Substitutions in a nanobody directed at a DUF2251 domain-containing protein

The target was a DUF2251 domain-containing protein from Bacillota.

Target sequence: MMTKNHESKKELNNFLIDAISPDERWLVIFEDDGETGYLYFCSYNSDNQKYKILDHLWIYNQIKPAIQECNFVNIVWSHDSTKVCLVVDGECWGILDIKIKRKLAAPRKENSIKTIERIKWDNGLTRSDGDELRTI

Starting nanobody (the binder), numbered sequentially along the chain: QVKLEESGGGLVQAGGSLRLSCAASGRTSSIFAMGWFRQTPGKERELVAAIRWNSGSTHYADSVKGRFTISRDNAKSTVYLQMNSLKPEDTAVYYCAATTYFSNDDYWGPGTQVTVSS

A model of the two together, with the target as the first chain:
């Protein structure tokens, strides 16, 4: 009989993507570990391809359908390297704003995530854009 | 838990070309980046080229830009270094290296000799 321990699910890194900022100073990693989705914000050294995790953002715990069944999962950086978003099927599920040092996730209801409204990328988030997001 | 094996080194005349290959085995799904370093006797190992596994973004040392091209084949878990317009100063042992997500460990191949004669 399988034990009640669910650690075997956590040992599988089921979904991993990443993106380096345009200025090559920062790396963001998205991980779904088989249950929970996280964004990791990292410093990045292009000379040796190493990074150090500085912070993280909890996106979800259990989603339906699973992340592997989504059509499009990308990490998108603003052109000026000040903002980065997890985009899932055209919707922003989490934002890191490096300039104002904020991290924001879409609100959860049950096992689903509400969408964050589309964010302008040209010059970073404005103060009014941030009024719709919660601070973590 | 990633093993790396280089191939394709050898002796070539200046101006010639070589293509190095590095096959990865083991838990290759965890690879973040792969690349090539080189070392000559008495000097520190230096980065030549690197490629990010999932995005395909590349990085080159200034001394090889325009002459070397790094590429990958994710299905074969293999990275390639196409070396063109070789110079005697490119003579070195070339090492394949890999880094993985969430790990401090680097993985290295045993190295392959490249010798460029004048």
């Amino acid at each position: 009989m399988m034990t009640k321990n669910h650690e075997s699910k956590k040992e599988l890194n089921n979904f991993l993507i990443d993106a380096i900022s345009p200025d090559e100073r920062w790396l963001v990693i998205f991980e779904d570990d088989g249950e929970t989705g996280y964004l990791y914000f990292c410093s990045y050294n292009s000379d040796n391809q190493k990074y150090k995790i500085l912070d993280h953002l909890w996106i979800y715990n259990q989603i339906k359908p699973a992340i592997q069944e989504c059509n499009f999962v990308n990490i998108v950086w603003s052109h000026d390297s000040t903002k980065v978003c997890l985009v899932v099927d055209g919707e922003c599920w989490g934002i890191l704003d490096i300039k104002i040092k904020r991290k924001l996730a879409a609100p959860r209801k049950e096992n689903s995530i509400k969408t964050i409204e589309r964010i302008k990328w040209d010059n970073g988030l404005t103060r009014s854009d941030g009024d719709e997001l919660r601070t973590i | 838990q990633v093993k790396l094996e280089e191939s394709g080194g050898g002796l070539v005349q200046a101006g010639g070309s070589l293509r190095l290959s590095c096959a990865a085995s083991g838990r290759t799904s965890s690879i973040f980046a792969m690349g090539w370093f080189r070392q000559t006797p008495g000097k520190e190992r230096e980065l030549v080229a690197a490629i990010r596994w999932n995005s395909g973004s590349t990085h080159y040392a200034d001394s090889v830009k325009g002459r070397f091209t790094i590429s990958r084949d994710n299905a074969k878990s293999t990275v390639y270094l196409q070396m063109n317009s070789l110079k005697p100063e490119d003579t070195a042992v070339y090492y394949c290296a890999a880094t993985t997500y969430f790990s401090n460990d680097d993985y290295w191949g045993p190295g392959t000799q490249v010798t460029v004669s004048s």

All structures were predicted, and every effect came from comparing modelled interfaces, not from measurement.

1. With A33E in CDR1, computed binding went down relative to the starting design, the initial reference. Glu33 lay against target Gln49, as alanine had, but gained no partner for its charge. Binder Phe32 lost contact with target Tyr44, and binder Ala50 with target Gln49, suggesting that the larger side chain disturbed nearby packing.

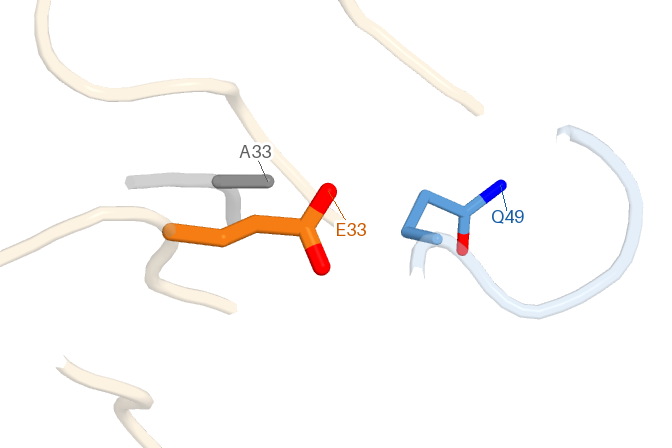
A33E is shown with the old side chain in gray, the new one in orange and target Gln49 in blue. Dashes in these pictures mark polar contacts in a single prediction; the discussion ignores those that don't recur across predictions.

2. D106E in CDR3 left computed binding essentially unchanged and was not retained. Glutamate kept the salt bridge to target Lys50 and added packing against it, so charge probably mattered more than length.

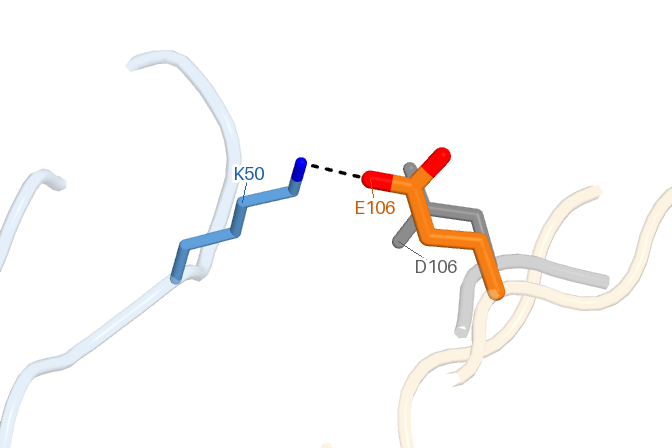
D106E is shown with target Lys50.

3. F32I sent computed binding down sharply. The binder's phenylalanine had rested on target Asp18, Leu27, Tyr44 and Tyr51. The branched isoleucine may have fitted this surface poorly, but the design could not be placed reliably enough to tell.

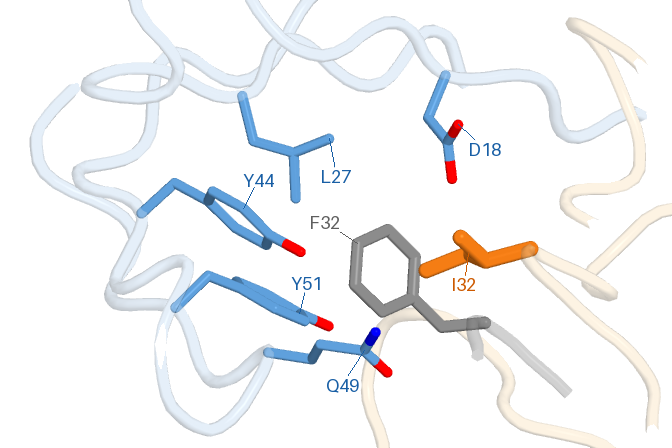
F32I is shown with target Asp18, Leu27, Tyr44 and Tyr51.

4. When N54S in CDR2 was combined with Y101F in CDR3, computed binding went down. Binder Asn54 had only grazed target Leu16 and Asp18, whereas binder Tyr101 had packed against target Leu16, Asp18 and Ile29 and hydrogen-bonded to Asp18. Loss of the tyrosine hydroxyl was a plausible cause, although the new pose was uncertain and this design did not separate the substitutions.

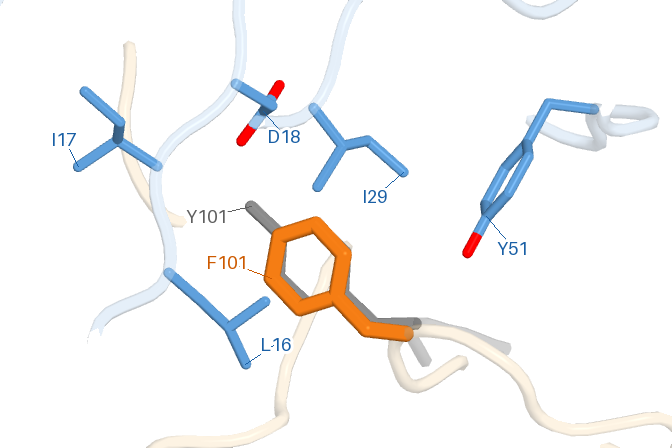
Y101F is shown with target Leu16, Asp18 and Ile29.

5. F102V brought computed binding far down. Binder Phe102 had contacted target Leu16, Ile29, Glu31, Tyr40 and Ile53, with a backbone hydrogen bond to target Tyr51. No dependable pose emerged for valine, which was probably too short to span this largely hydrophobic patch.

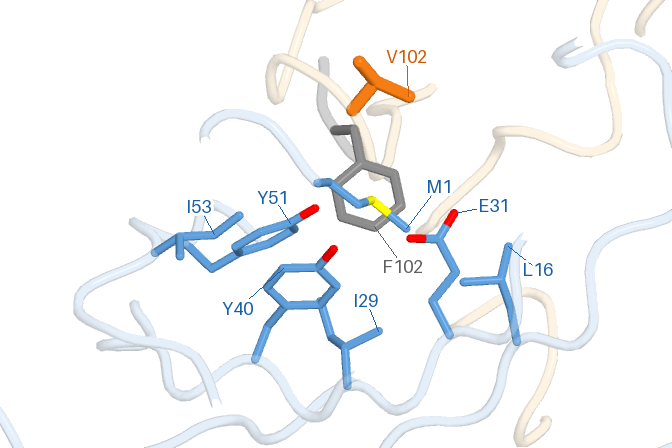
F102V is shown with target Leu16, Ile29, Glu31, Tyr40, Tyr51 and Ile53.

6. After F32Q, computed binding went down steeply. A flexible polar amide replaced the ring beside target Leu27, Tyr44 and Tyr51, where it may have been costly to bury. The binder's placement was too uncertain to confirm this.

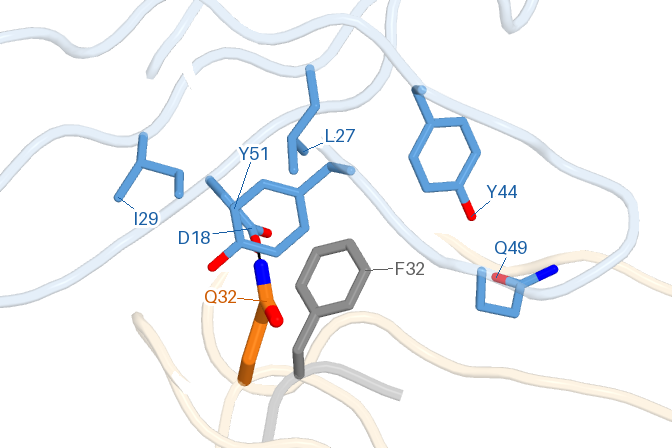
F32Q is shown with target Asp18, Leu27, Tyr44 and Tyr51.

7. D106G moved computed binding down. Glycine gave up the salt bridge to target Lys50 and made no stable contact in its place. Together with the neutral glutamate substitution, this suggested that the negative charge was useful.

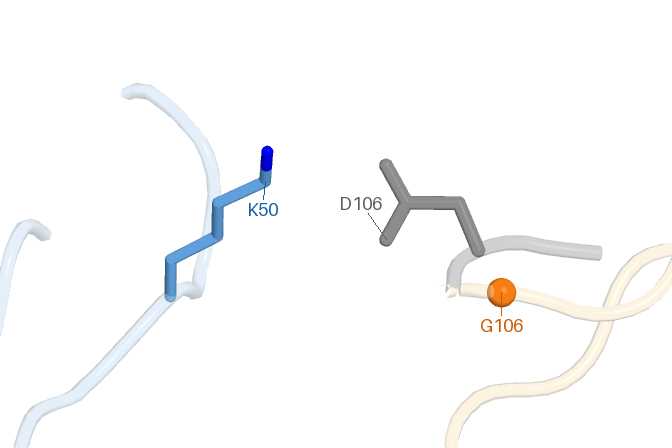
D106G is shown with target Lys50.

8. With S30R and F32G together in CDR1, computed binding went up, and this design became the reference. Binder Ser30 had made no lasting contact, whereas the long arginine reached target Leu16. Binder Gly32 surrendered the ring's packing and only brushed target Asp18. Having no side chain there may have been easier to accommodate than an ill-fitting one, but neither substitution could be credited alone. Binder Asn54 also gained contact with target Ile17.

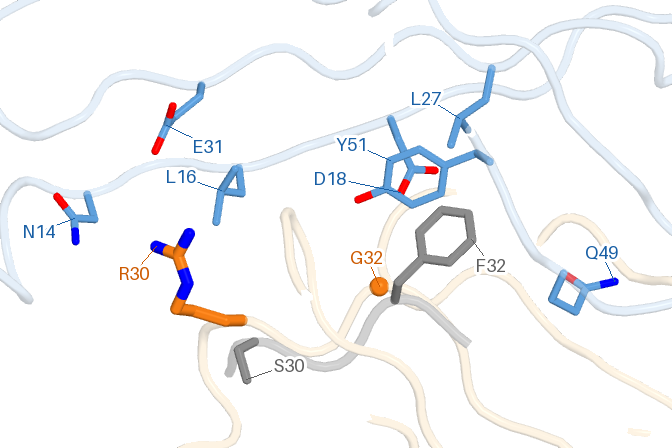
S30R and F32G are shown with target Leu16, Asp18, Leu27 and Tyr51.

9. H59M in CDR2 took computed binding down from the new reference. Methionine kept histidine's contact with target Ser46 and also reached target Ile20, Glu24 and Tyr44, while binder Arg30 lost its packing on target Leu16. The wider contact may not have made up for that loss or for histidine's ability to form hydrogen bonds.

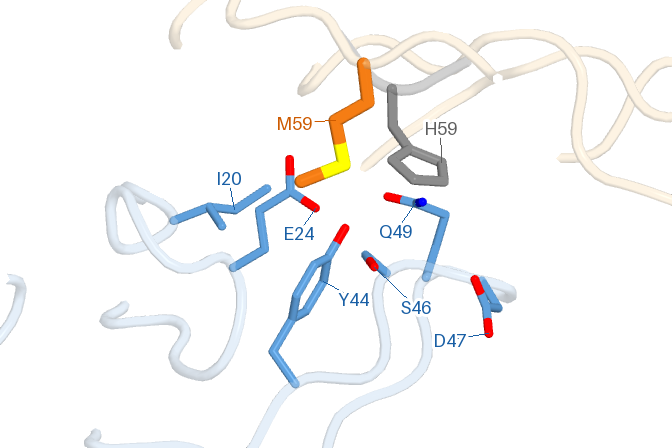
H59M is shown with target Ile20, Glu24, Tyr44 and Ser46.

10. Y101R drove computed binding down markedly. Although arginine could in principle pair with target Asp18, no reliable pose was found. The tyrosine probably suited the site by offering both a ring for target Leu16 and Ile29 and a hydroxyl for Asp18.

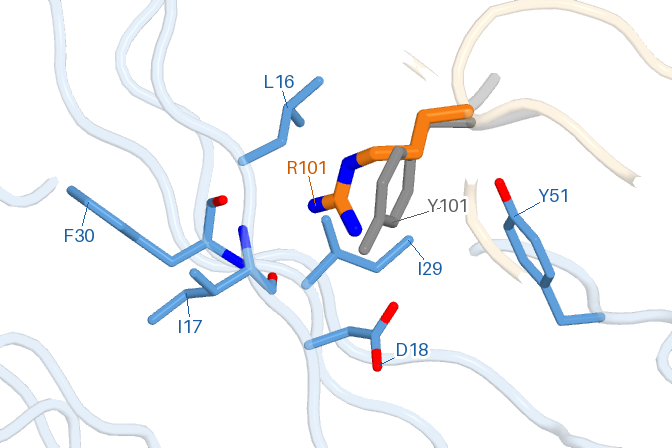
Y101R is laid onto the reference pose, with target Leu16, Asp18 and Ile29.

11. With S55I in CDR2, computed binding went far down. Like serine, isoleucine scarcely met target Asp18, but the pose shifted. Binder Leu47, Ala50 and Asn54 lost their contacts with target Asp47, Gln49 and Ile17, respectively. The added bulk seemed incompatible with the earlier orientation.

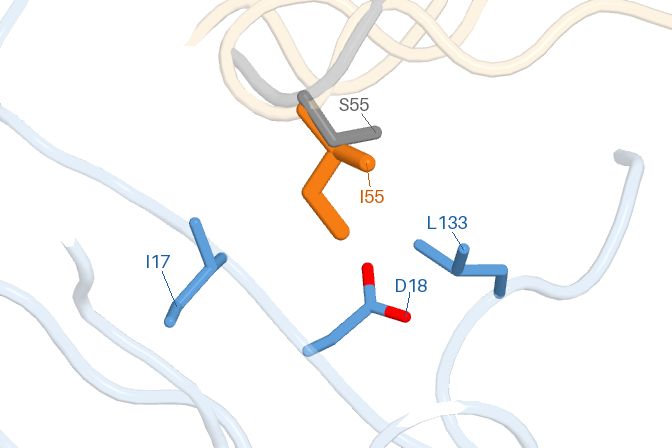
S55I is shown with target Ile17 and Asp18, with the reference binder laid onto the new pose.

12. Following N54P, computed binding went down. Proline kept asparagine's contact with target Ile17 and added target Leu16. Binder Arg30 exchanged its packing on Leu16 for a salt bridge to target Glu31, and binder His59 parted from target Ser46. Proline's rigidity may have forced a less favorable loop arrangement.

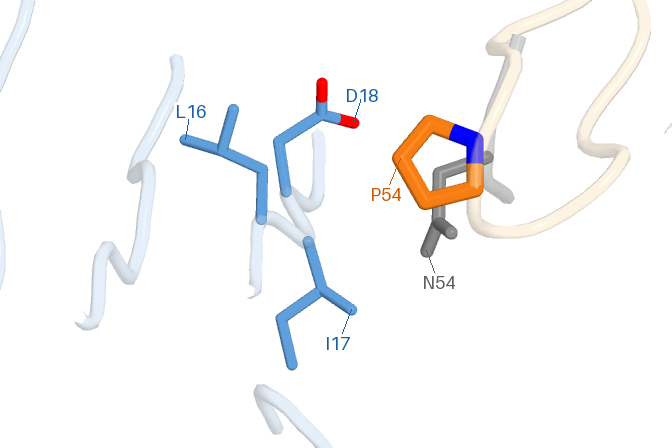
N54P is shown with target Leu16, Ile17 and Asp18.

13. S55Y pushed computed binding down sharply. Whereas serine had made little contact, tyrosine lay against target Ile17 and Asp18 and hydrogen-bonded to the Asp18 backbone and to target Asn74. Binder Arg30 also paired with target Glu31. However, the pose shifted and the same contacts were lost as with S55I, which apparently outweighed these gains.

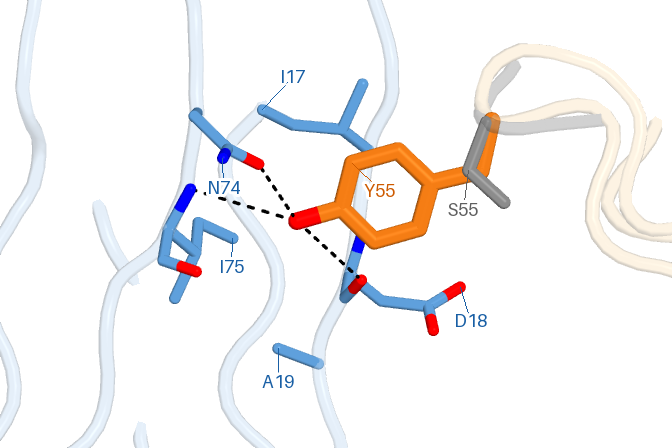
S55Y is shown with target Ile17, Asp18 and Asn74, with the reference binder laid onto the new pose.

14. For F102L, computed binding went down. Leucine retained packing on target Glu31 and Tyr40 and the backbone bond to target Tyr51, but no longer reached target Leu16, Ile29 or Ile53. Binder Asn54 also lost target Ile17. A new salt bridge from binder Arg30 to Glu31 and a backbone bond from binder Thr100 to Tyr51 did not compensate, again suggesting that the patch favored the larger ring.

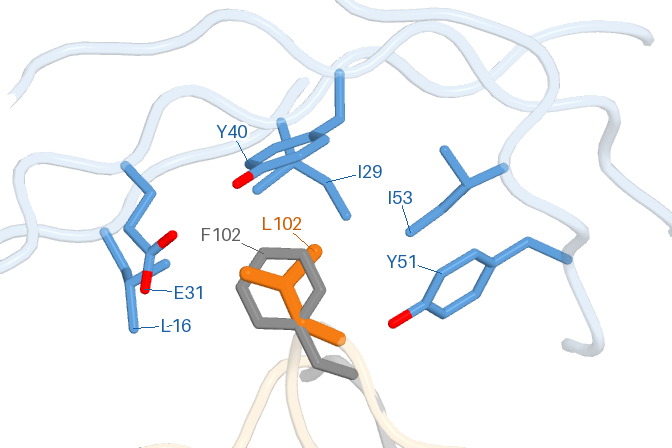
F102L is shown with target Leu16, Ile29, Glu31, Tyr40, Tyr51 and Ile53.

15. With N54S alone, computed binding went up, and the substitution joined the reference. Serine preserved the contact with target Ile17 and added a hydrogen bond to the backbone of target Asp18, probably because its short side chain placed a hydroxyl well against that strand. This pointed to Y101F as the liability in design 4, although the CDR1 background differed.

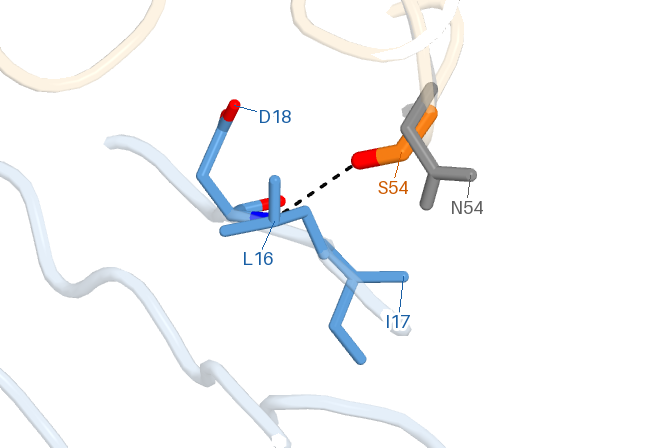
N54S is shown with target Leu16, Ile17 and Asp18.

16. T99F in CDR3 moved computed binding up and was carried into the reference. Threonine had made no persistent contact, whereas phenylalanine rested against target Gln49, which also gained a hydrogen bond from binder Arg52. The ring may have both filled space and held the glutamine in position for that bond.

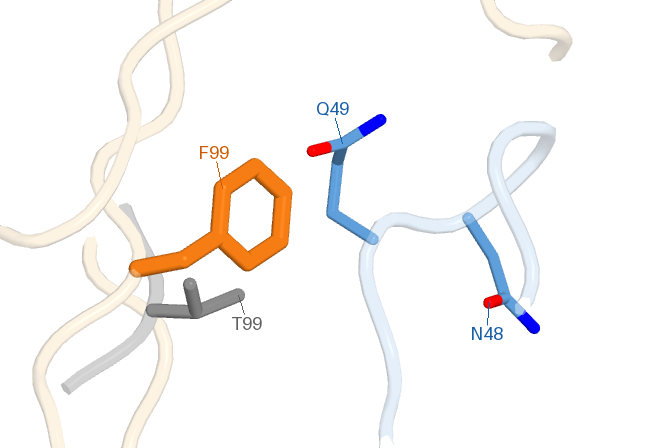
T99F is shown with target Asn48 and Gln49.

17. G32L brought computed binding down. Unlike glycine, leucine packed against target Tyr51, which also gained backbone-mediated hydrogen bonds with binder Thr100 and Asn104. However, binder Ser54 switched its bond from the backbone of target Asp18 to the side chain, and binder His59 lost its packing on target Ser46 and a hydrogen bond to target Asp47. The added bulk in CDR1 appeared to cost contacts in CDR2.

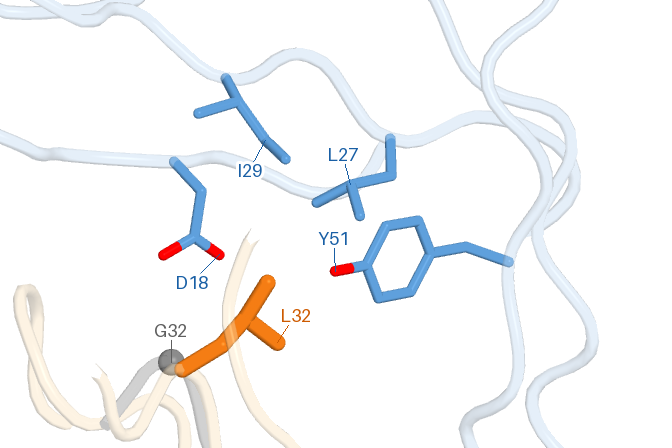
G32L is shown with target Asp18, Leu27, Ile29 and Tyr51.

Design 16, carrying S30R, F32G, N54S and T99F, was the best overall. Its interface was predicted with confidence, and its computed binding was far above that of the starting nanobody.

Final sequence: QVKLEESGGGLVQAGGSLRLSCAASGRTSRIGAMGWFRQTPGKERELVAAIRWSSGSTHYADSVKGRFTISRDNAKSTVYLQMNSLKPEDTAVYYCAAFTYFSNDDYWGPGTQVTVSS

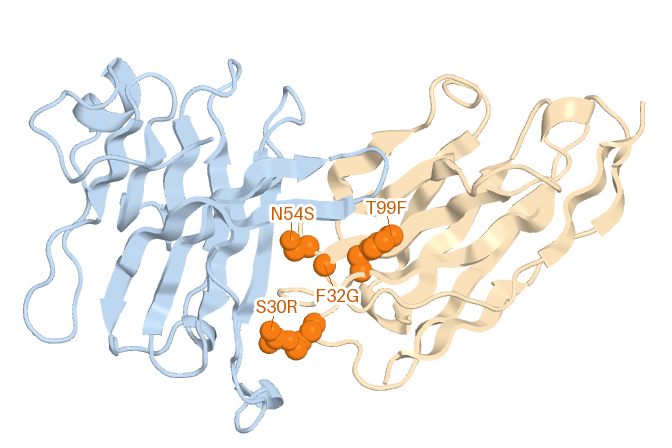
The final complex is shown with the target in pale blue, the binder in pale orange and the substituted side chains as orange spheres.

The predictions favored an aromatic CDR3. Binder Phe102 covered the patch around target Leu16, Ile29, Tyr40 and Ile53, binder Tyr101 combined packing with a hydrogen bond to target Asp18, and binder Phe99 lay against target Gln49. An acidic residue at binder position 106, either aspartate or glutamate, suited target Lys50.

In CDR2, they favored polar side chains: a small hydroxyl at position 54 for the backbone of target Asp18, and histidine at 59, which hydrogen-bonded to target Glu24 and Asp47. Binder Arg52 formed a salt bridge with target Asp18, and binder Leu47 and Ala50 touched target Asp47 and Gln49, although these positions were never varied. In CDR1, Arg30 and Gly32 were favored as a pair.

The predictions disfavored bulk at binder position 55, smaller aliphatic residues at 102, arginine at 101, proline at 54, glutamate at 33, and isoleucine, glutamine or leucine at 32. Added contacts tended to raise computed binding when the existing pose and the contacts elsewhere survived.